# An antibody Fv against Acinetobacter TusB/DsrH

A serine in a surface loop sits at the centre of this site on the Acinetobacter sulfur relay protein TusB/DsrH. In the starting design, both antibody chains converge on it.

Target: MENQIYLIQSDYLKTQIHLSSLSQIADKTDPIILMGEAALHYNSSSLHIFENVYVLQADKLLVNMEMLPSNLKFIDYQQFAKIILQSKHCIRLN

Starting design: VH: QVQLVQSGGGVVQPGRSLKLSCLASGYDLDDKAFNWVKQRPGRGLEWIGRIWYDTDEKHYNQDFKDRFTISRDKSKNTLYLQMNSLRPEDTAVYYCARQASLYLADWGQGTLVTVSS VL: DIQMTQSPSTLSASVGDRVTITCKASENIYKGLSWYQQKPGKAPKLLIYGASSLQTGVPSRFSGSGSGTDFTLTISSLQPDDFATYYCGQGYNLPITFGQGTKVEVK

Structures and outcomes here are all computed, with each effect taken from a model's rating of the interface. Numbering is sequential along each chain, not an antibody scheme.

The serine is target S70, met by heavy R50 and Q99 and by light CDR-L3. To one side, heavy CDR-H2 covers target N71 to F74. To the other, heavy L102 and light Y30 and Y92 surround target H48.

## 1. Heavy S101N

Heavy S101N hurts predicted binding. In CDR-H3, serine hydrogen-bonds to the target H48 backbone, whereas the longer asparagine bonds to the I49 backbone and rests against I49 and E51. Light N93 loses its bond to target L68, so the extra reach may disturb the fit. The start remains the running best.

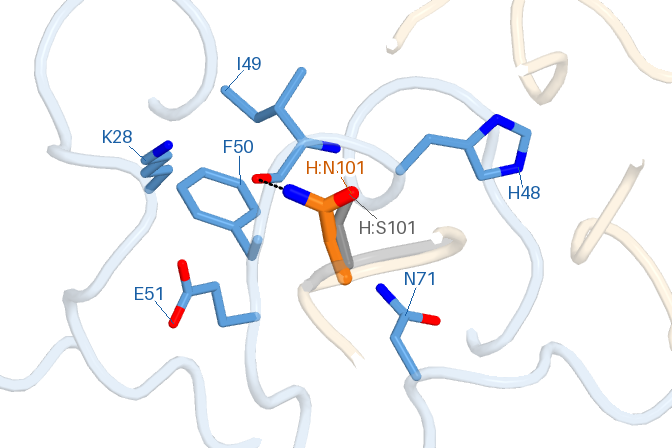
Heavy S101N near target H48, I49 and E51, with the old side chain gray, the new one orange and target residues blue. Throughout, dashed lines are the polar contacts of just the one model drawn; some don't hold up in repeat predictions, and the text doesn't count them.

## 2. Heavy D31F

Predicted binding under heavy D31F is impaired. This CDR-H1 aspartate only grazes target N52 and K73. Phenylalanine reaches target Q86, but heavy W52 and light N93 lose their hold on target L72 and L68 respectively, suggesting that the ring displaces the binder. It is dropped.

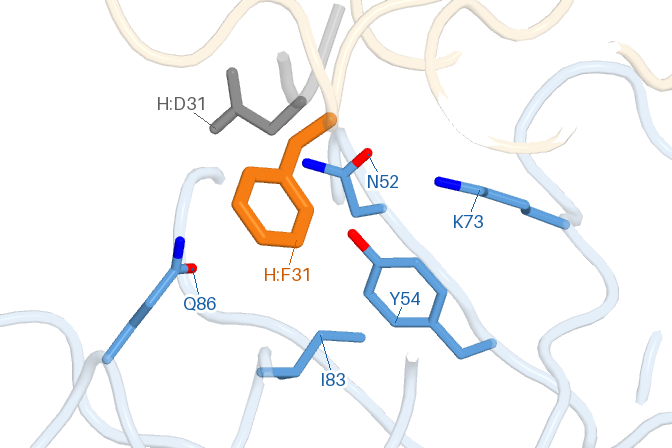
Heavy D31F with target N52, K73 and Q86.

## 3. Light N93E

Think of light N93E as a predicted downgrade. This CDR-L3 position still lies against target M67 but no longer bonds to the L68 backbone. A negative charge may sit poorly beside a methionine and the acidic target E66. Asparagine stays.

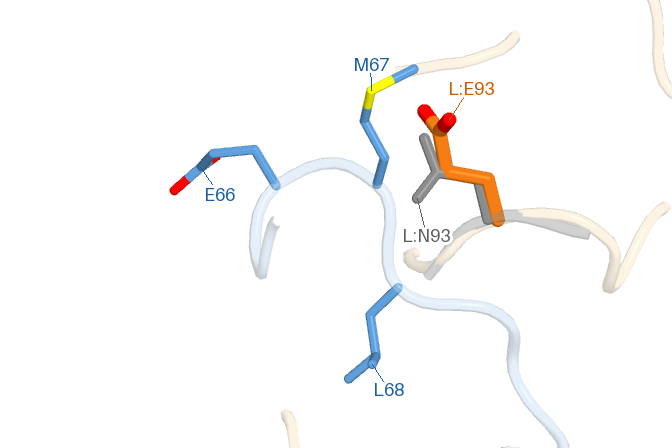
Light N93E with target E66, M67 and L68.

## 4. Heavy D31F and light Y30K

Together, heavy D31F and light Y30K reduce predicted affinity. The phenylalanine now meets target Y54, K82, I83 and Q86. In CDR-L1, lysine keeps tyrosine's contacts with target S45 and H48 and adds a bond to the N43 backbone. However, heavy W52 and E57 lose their bonds to the target backbone. D31F is unfavorable alone, so the lysine's effect is unknown. Neither is kept.

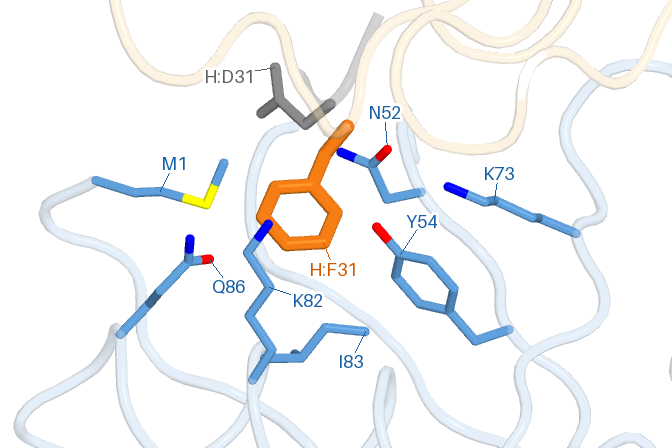
Heavy D31F with target Y54, K82, I83 and Q86.

## 5. Heavy W52Y and S101V

With heavy W52Y and S101V, the modelled hold on the target is far looser. Tryptophan in CDR-H2 spans target N71, L72 and K73 and bonds to the L72 backbone. Tyrosine offers a smaller ring, while valine lacks the hydroxyl that serine offers to target H48. The candidate has no reliable pose from which to assign blame, and is discarded.

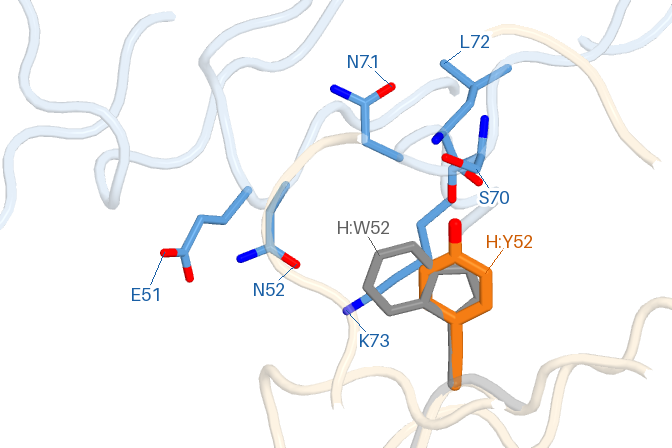
Heavy W52Y, laid onto the earlier design's pose, with target N71, L72 and K73.

## 6. Heavy Y103H and light G32L

Carrying heavy Y103H and light G32L, the binder is predicted to bind far worse than the running best. The CDR-H3 tyrosine only brushes target K28, and the CDR-L1 glycine has no steady target contact. Leucine might crowd neighboring loops, but the model cannot place the binder with confidence, leaving the cause open. Both are dropped.

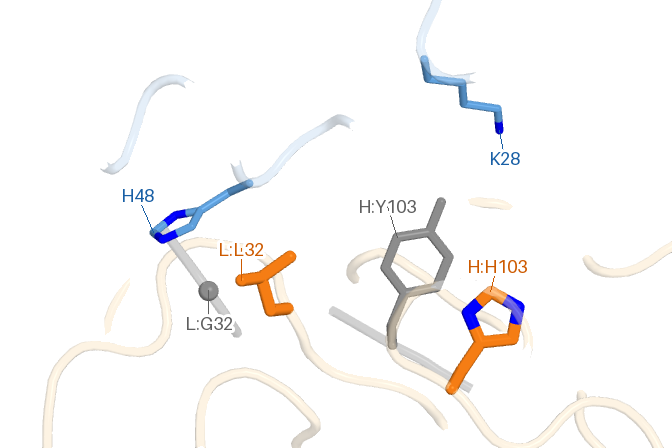
Light G32L and heavy Y103H with target K28 and H48.

## 7. Heavy W52I

Heavy W52I hurts predicted binding. Of tryptophan's contacts, isoleucine retains only target K73, and heavy D54 switches its salt bridge from K73 to target K82. A compact aliphatic group seems unable to cover this stretch as the broad indole does. Tryptophan stays.

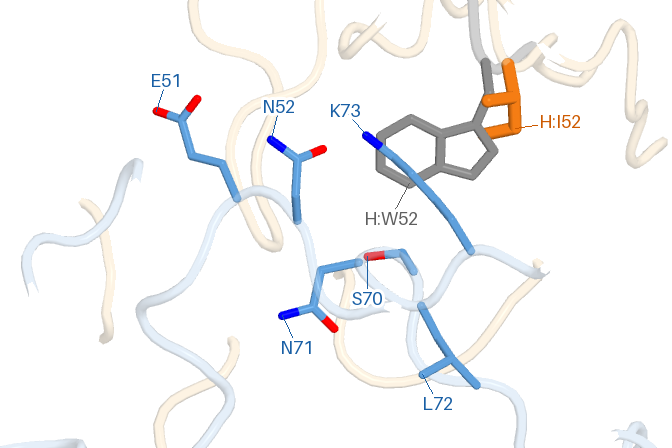
Heavy W52I with target N71, L72 and K73.

## 8. Heavy D54Y and Q99S

Under heavy D54Y and Q99S, predicted binding is severely impaired. Tyrosine removes the CDR-H2 charge paired with target K73, and serine shortens the CDR-H3 side chain that bonds to target S70. Either could matter, and no trustworthy pose emerges. The pair is rejected.

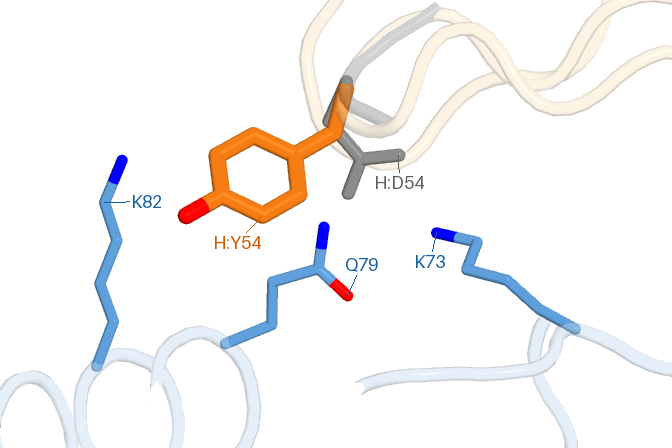
Heavy D54Y, laid onto the earlier design's pose, with target K73, Q79 and K82.

## 9. Heavy Q99M

Think of heavy Q99M as roughly neutral for predicted binding. Methionine still lies against target S70 but gives up glutamine's hydrogen bonds. Heavy R50 also loses its bond to S70, while the heavy S101 backbone gains one. Filling this space may matter more than polarity. The running best is unchanged.

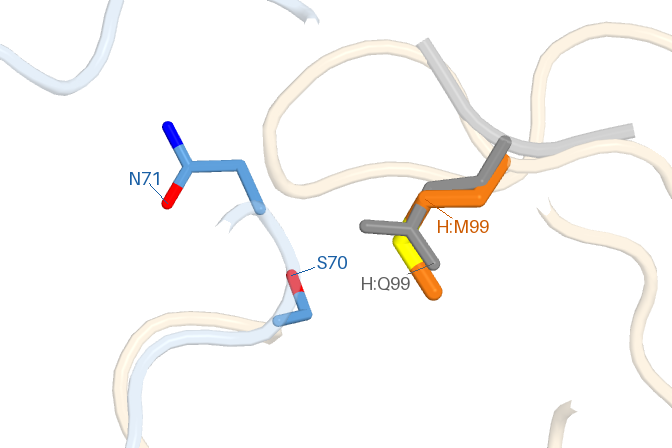
Heavy Q99M with target S70 and N71.

## 10. Light N93I

Light N93I enhances predicted affinity. Like glutamate, isoleucine keeps the target M67 contact and forfeits the L68 backbone bond, so that bond is evidently dispensable. The likely difference is that a hydrophobic side chain suits the methionine. This candidate becomes the running best.

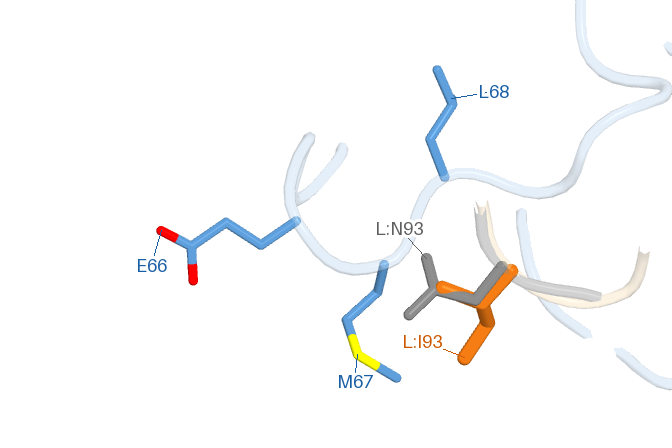
Light N93I with target E66, M67 and L68.

## 11. Heavy W52Y

With heavy W52Y alone, the modelled hold is far looser. Tyrosine bonds to the target S70 and L72 backbone but leaves N71, and heavy D54 and T55 lose their contacts with target K73. Added hydrogen bonding apparently cannot substitute for the indole's shape. This replacement could by itself explain candidate 5, and is not kept.

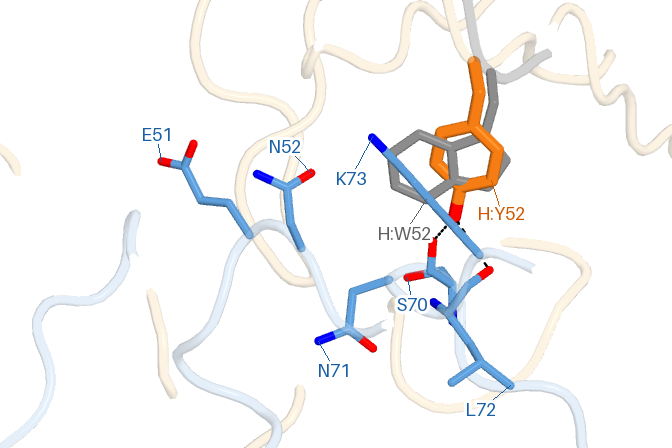
Heavy W52Y with target S70, N71, L72 and K73.

## 12. Heavy D54S and light G91E

Carrying heavy D54S and light G91E, the binder is expected to bind far worse than the running best. Serine gives up the salt bridge to target K73. In CDR-L3, glutamate loses glycine's backbone-to-backbone bond with target S70, though it still bonds to that residue. Heavy W52 and E57 also lose their target backbone bonds. Lost charge or crowding at S70 could be responsible, and both replacements are dropped.

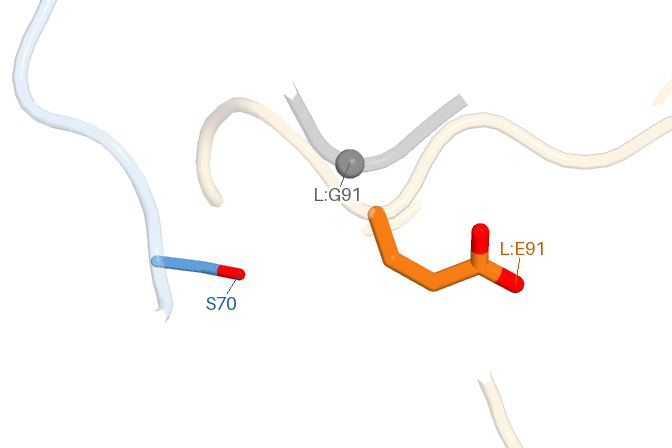
Light G91E with target S70.

## 13. Heavy Y103E

Heavy Y103E helps predicted binding. Tyrosine skims target K28, glutamate makes no steady target contact, and heavy S101 now rests against target I49. These contacts do not readily explain the gain, although distant attraction to K28 or a shift in CDR-H3 is possible. It joins light N93I in the running best.

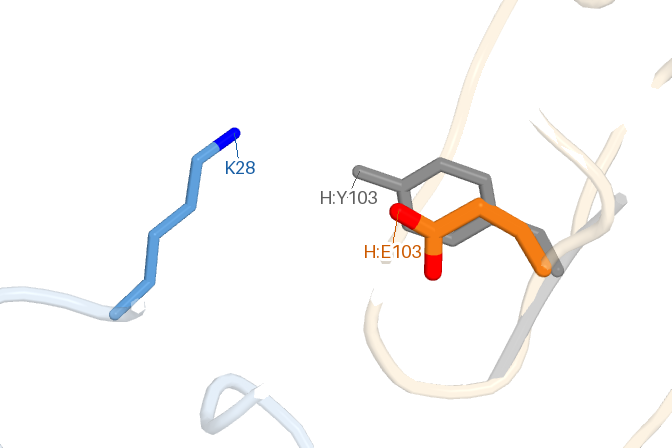
Heavy Y103E with target K28.

## 14. Heavy T55G and light I96L

Predicted binding under heavy T55G and light I96L is about preserved. Glycine largely surrenders threonine's CDR-H2 contacts with target K73 and Q79, while leucine in CDR-L3 draws back from target S70. A new bond from the heavy D54 backbone to K73 may compensate. Neither is carried forward.

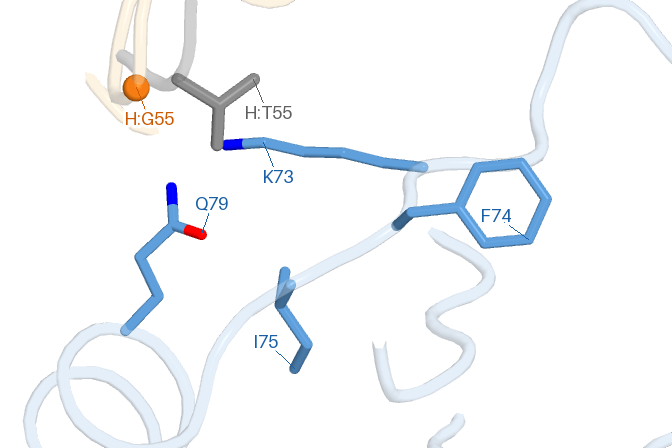
Heavy T55G with target K73 and Q79.

## 15. Heavy E57Q and light L94S

Think of heavy E57Q with light L94S as a neutral pair in the prediction. Glutamine preserves glutamate's packing and backbone bond at target F74, which therefore need no charge. Serine in CDR-L3 loses leucine's close contact with target L68 and S70, perhaps offset by a new backbone bond from light Y92 to S70. The running best stands.

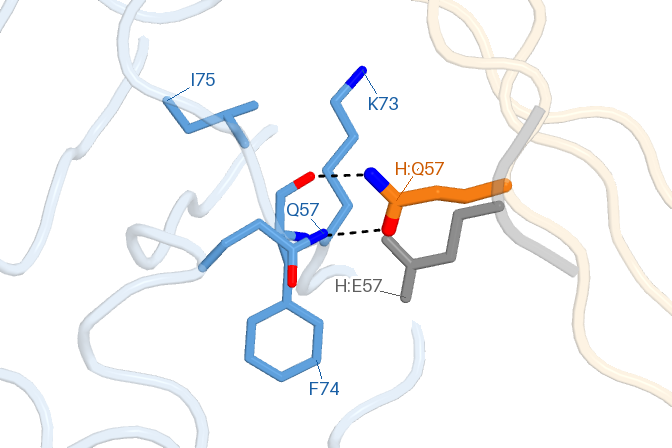
Heavy E57Q with target K73, F74 and I75.

## 16. Heavy W52Q and light Y92L

Heavy W52Q with light Y92L sharply reduces predicted affinity. Glutamine touches only target K73, abandoning N71 and L72. Leucine in CDR-L3 keeps target H48 but loses tyrosine's contact with N43. The result fits the other tryptophan replacements, though leucine may contribute. Both are rejected.

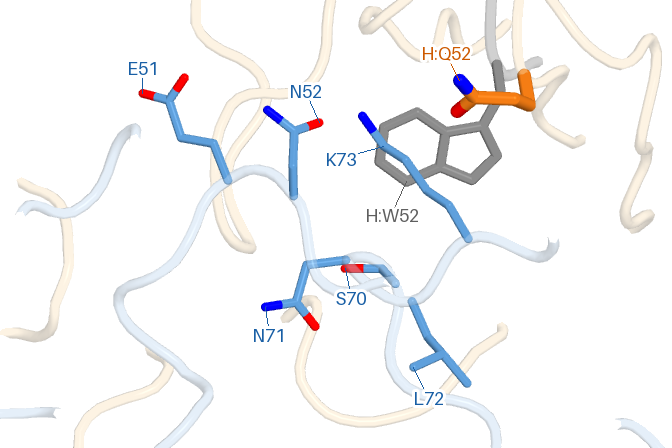
Heavy W52Q with target N71, L72 and K73.

## 17. Heavy T55D and light S53K

With heavy T55D and light S53K, the modelled hold is tighter. Where threonine merely packs, aspartate forms a salt bridge with target K73 and a hydrogen bond with Q79, and heavy E57 also pairs with K73. In CDR-L2, lysine reaches target I49, where serine has no steady contact. Both look useful, but neither is tested alone. The pair enters the running best.

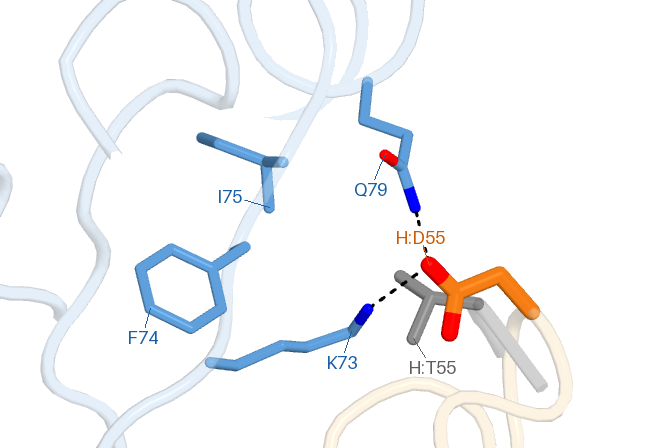
Heavy T55D with target K73 and Q79.

## 18. Heavy L102F

Carrying heavy L102F, the binder is predicted to bind much like the running best. The CDR-H3 ring keeps leucine's contacts with target H48 and N71 and adds P69, while heavy R98 pairs with target E51. However, heavy W52 slips from target N71 and L72, and heavy E57 loses its bond to target F74. Gains and losses seem to cancel, and leucine stays.

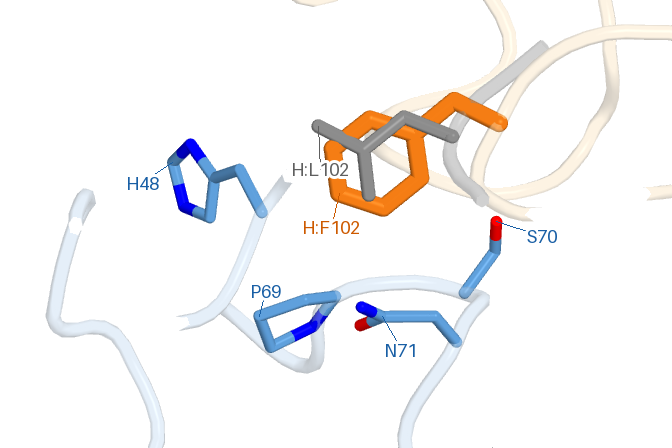
Heavy L102F with target H48, P69 and N71.

## The resulting design

Candidate 17 is the best overall, carrying light N93I and S53K with heavy Y103E and T55D. Its modelled interface is confident, and its predicted binding is far better than the start's.

Final design: VH: QVQLVQSGGGVVQPGRSLKLSCLASGYDLDDKAFNWVKQRPGRGLEWIGRIWYDDDEKHYNQDFKDRFTISRDKSKNTLYLQMNSLRPEDTAVYYCARQASLELADWGQGTLVTVSS VL: DIQMTQSPSTLSASVGDRVTITCKASENIYKGLSWYQQKPGKAPKLLIYGASKLQTGVPSRFSGSGSGTDFTLTISSLQPDDFATYYCGQGYILPITFGQGTKVEVK

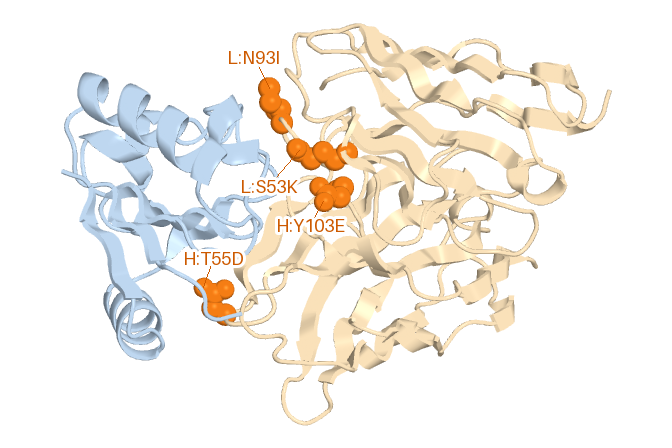
The whole final complex, with the target pale blue, the binder pale orange and side chains that differ from the start as orange spheres.

## What this target wants

The predictions favor tryptophan at heavy 52, spread across target N71 to K73, and acidic neighbors for K73, supplied finally by heavy D55 and E57. They favor a close fit around target S70, with glutamine or methionine at heavy 99 and, less certainly, glycine at light 91.

Target M67 suits hydrophobic isoleucine at light 93. Around target H48 and I49, the models support serine at heavy 101, leucine or phenylalanine at heavy 102, and the tyrosines retained at light 30 and 92. Glutamate at heavy 103 is favored without a clear contact to explain it.

The predictions argue against a smaller side chain at heavy 52, phenylalanine at heavy 31, asparagine at heavy 101 and glutamate at light 93. Replacements at heavy 54 and light 32 and 91 deserve caution, although they are tested only in pairs. New peripheral contacts tend not to pay when they loosen the heavy chain's fit along target N71 to F74.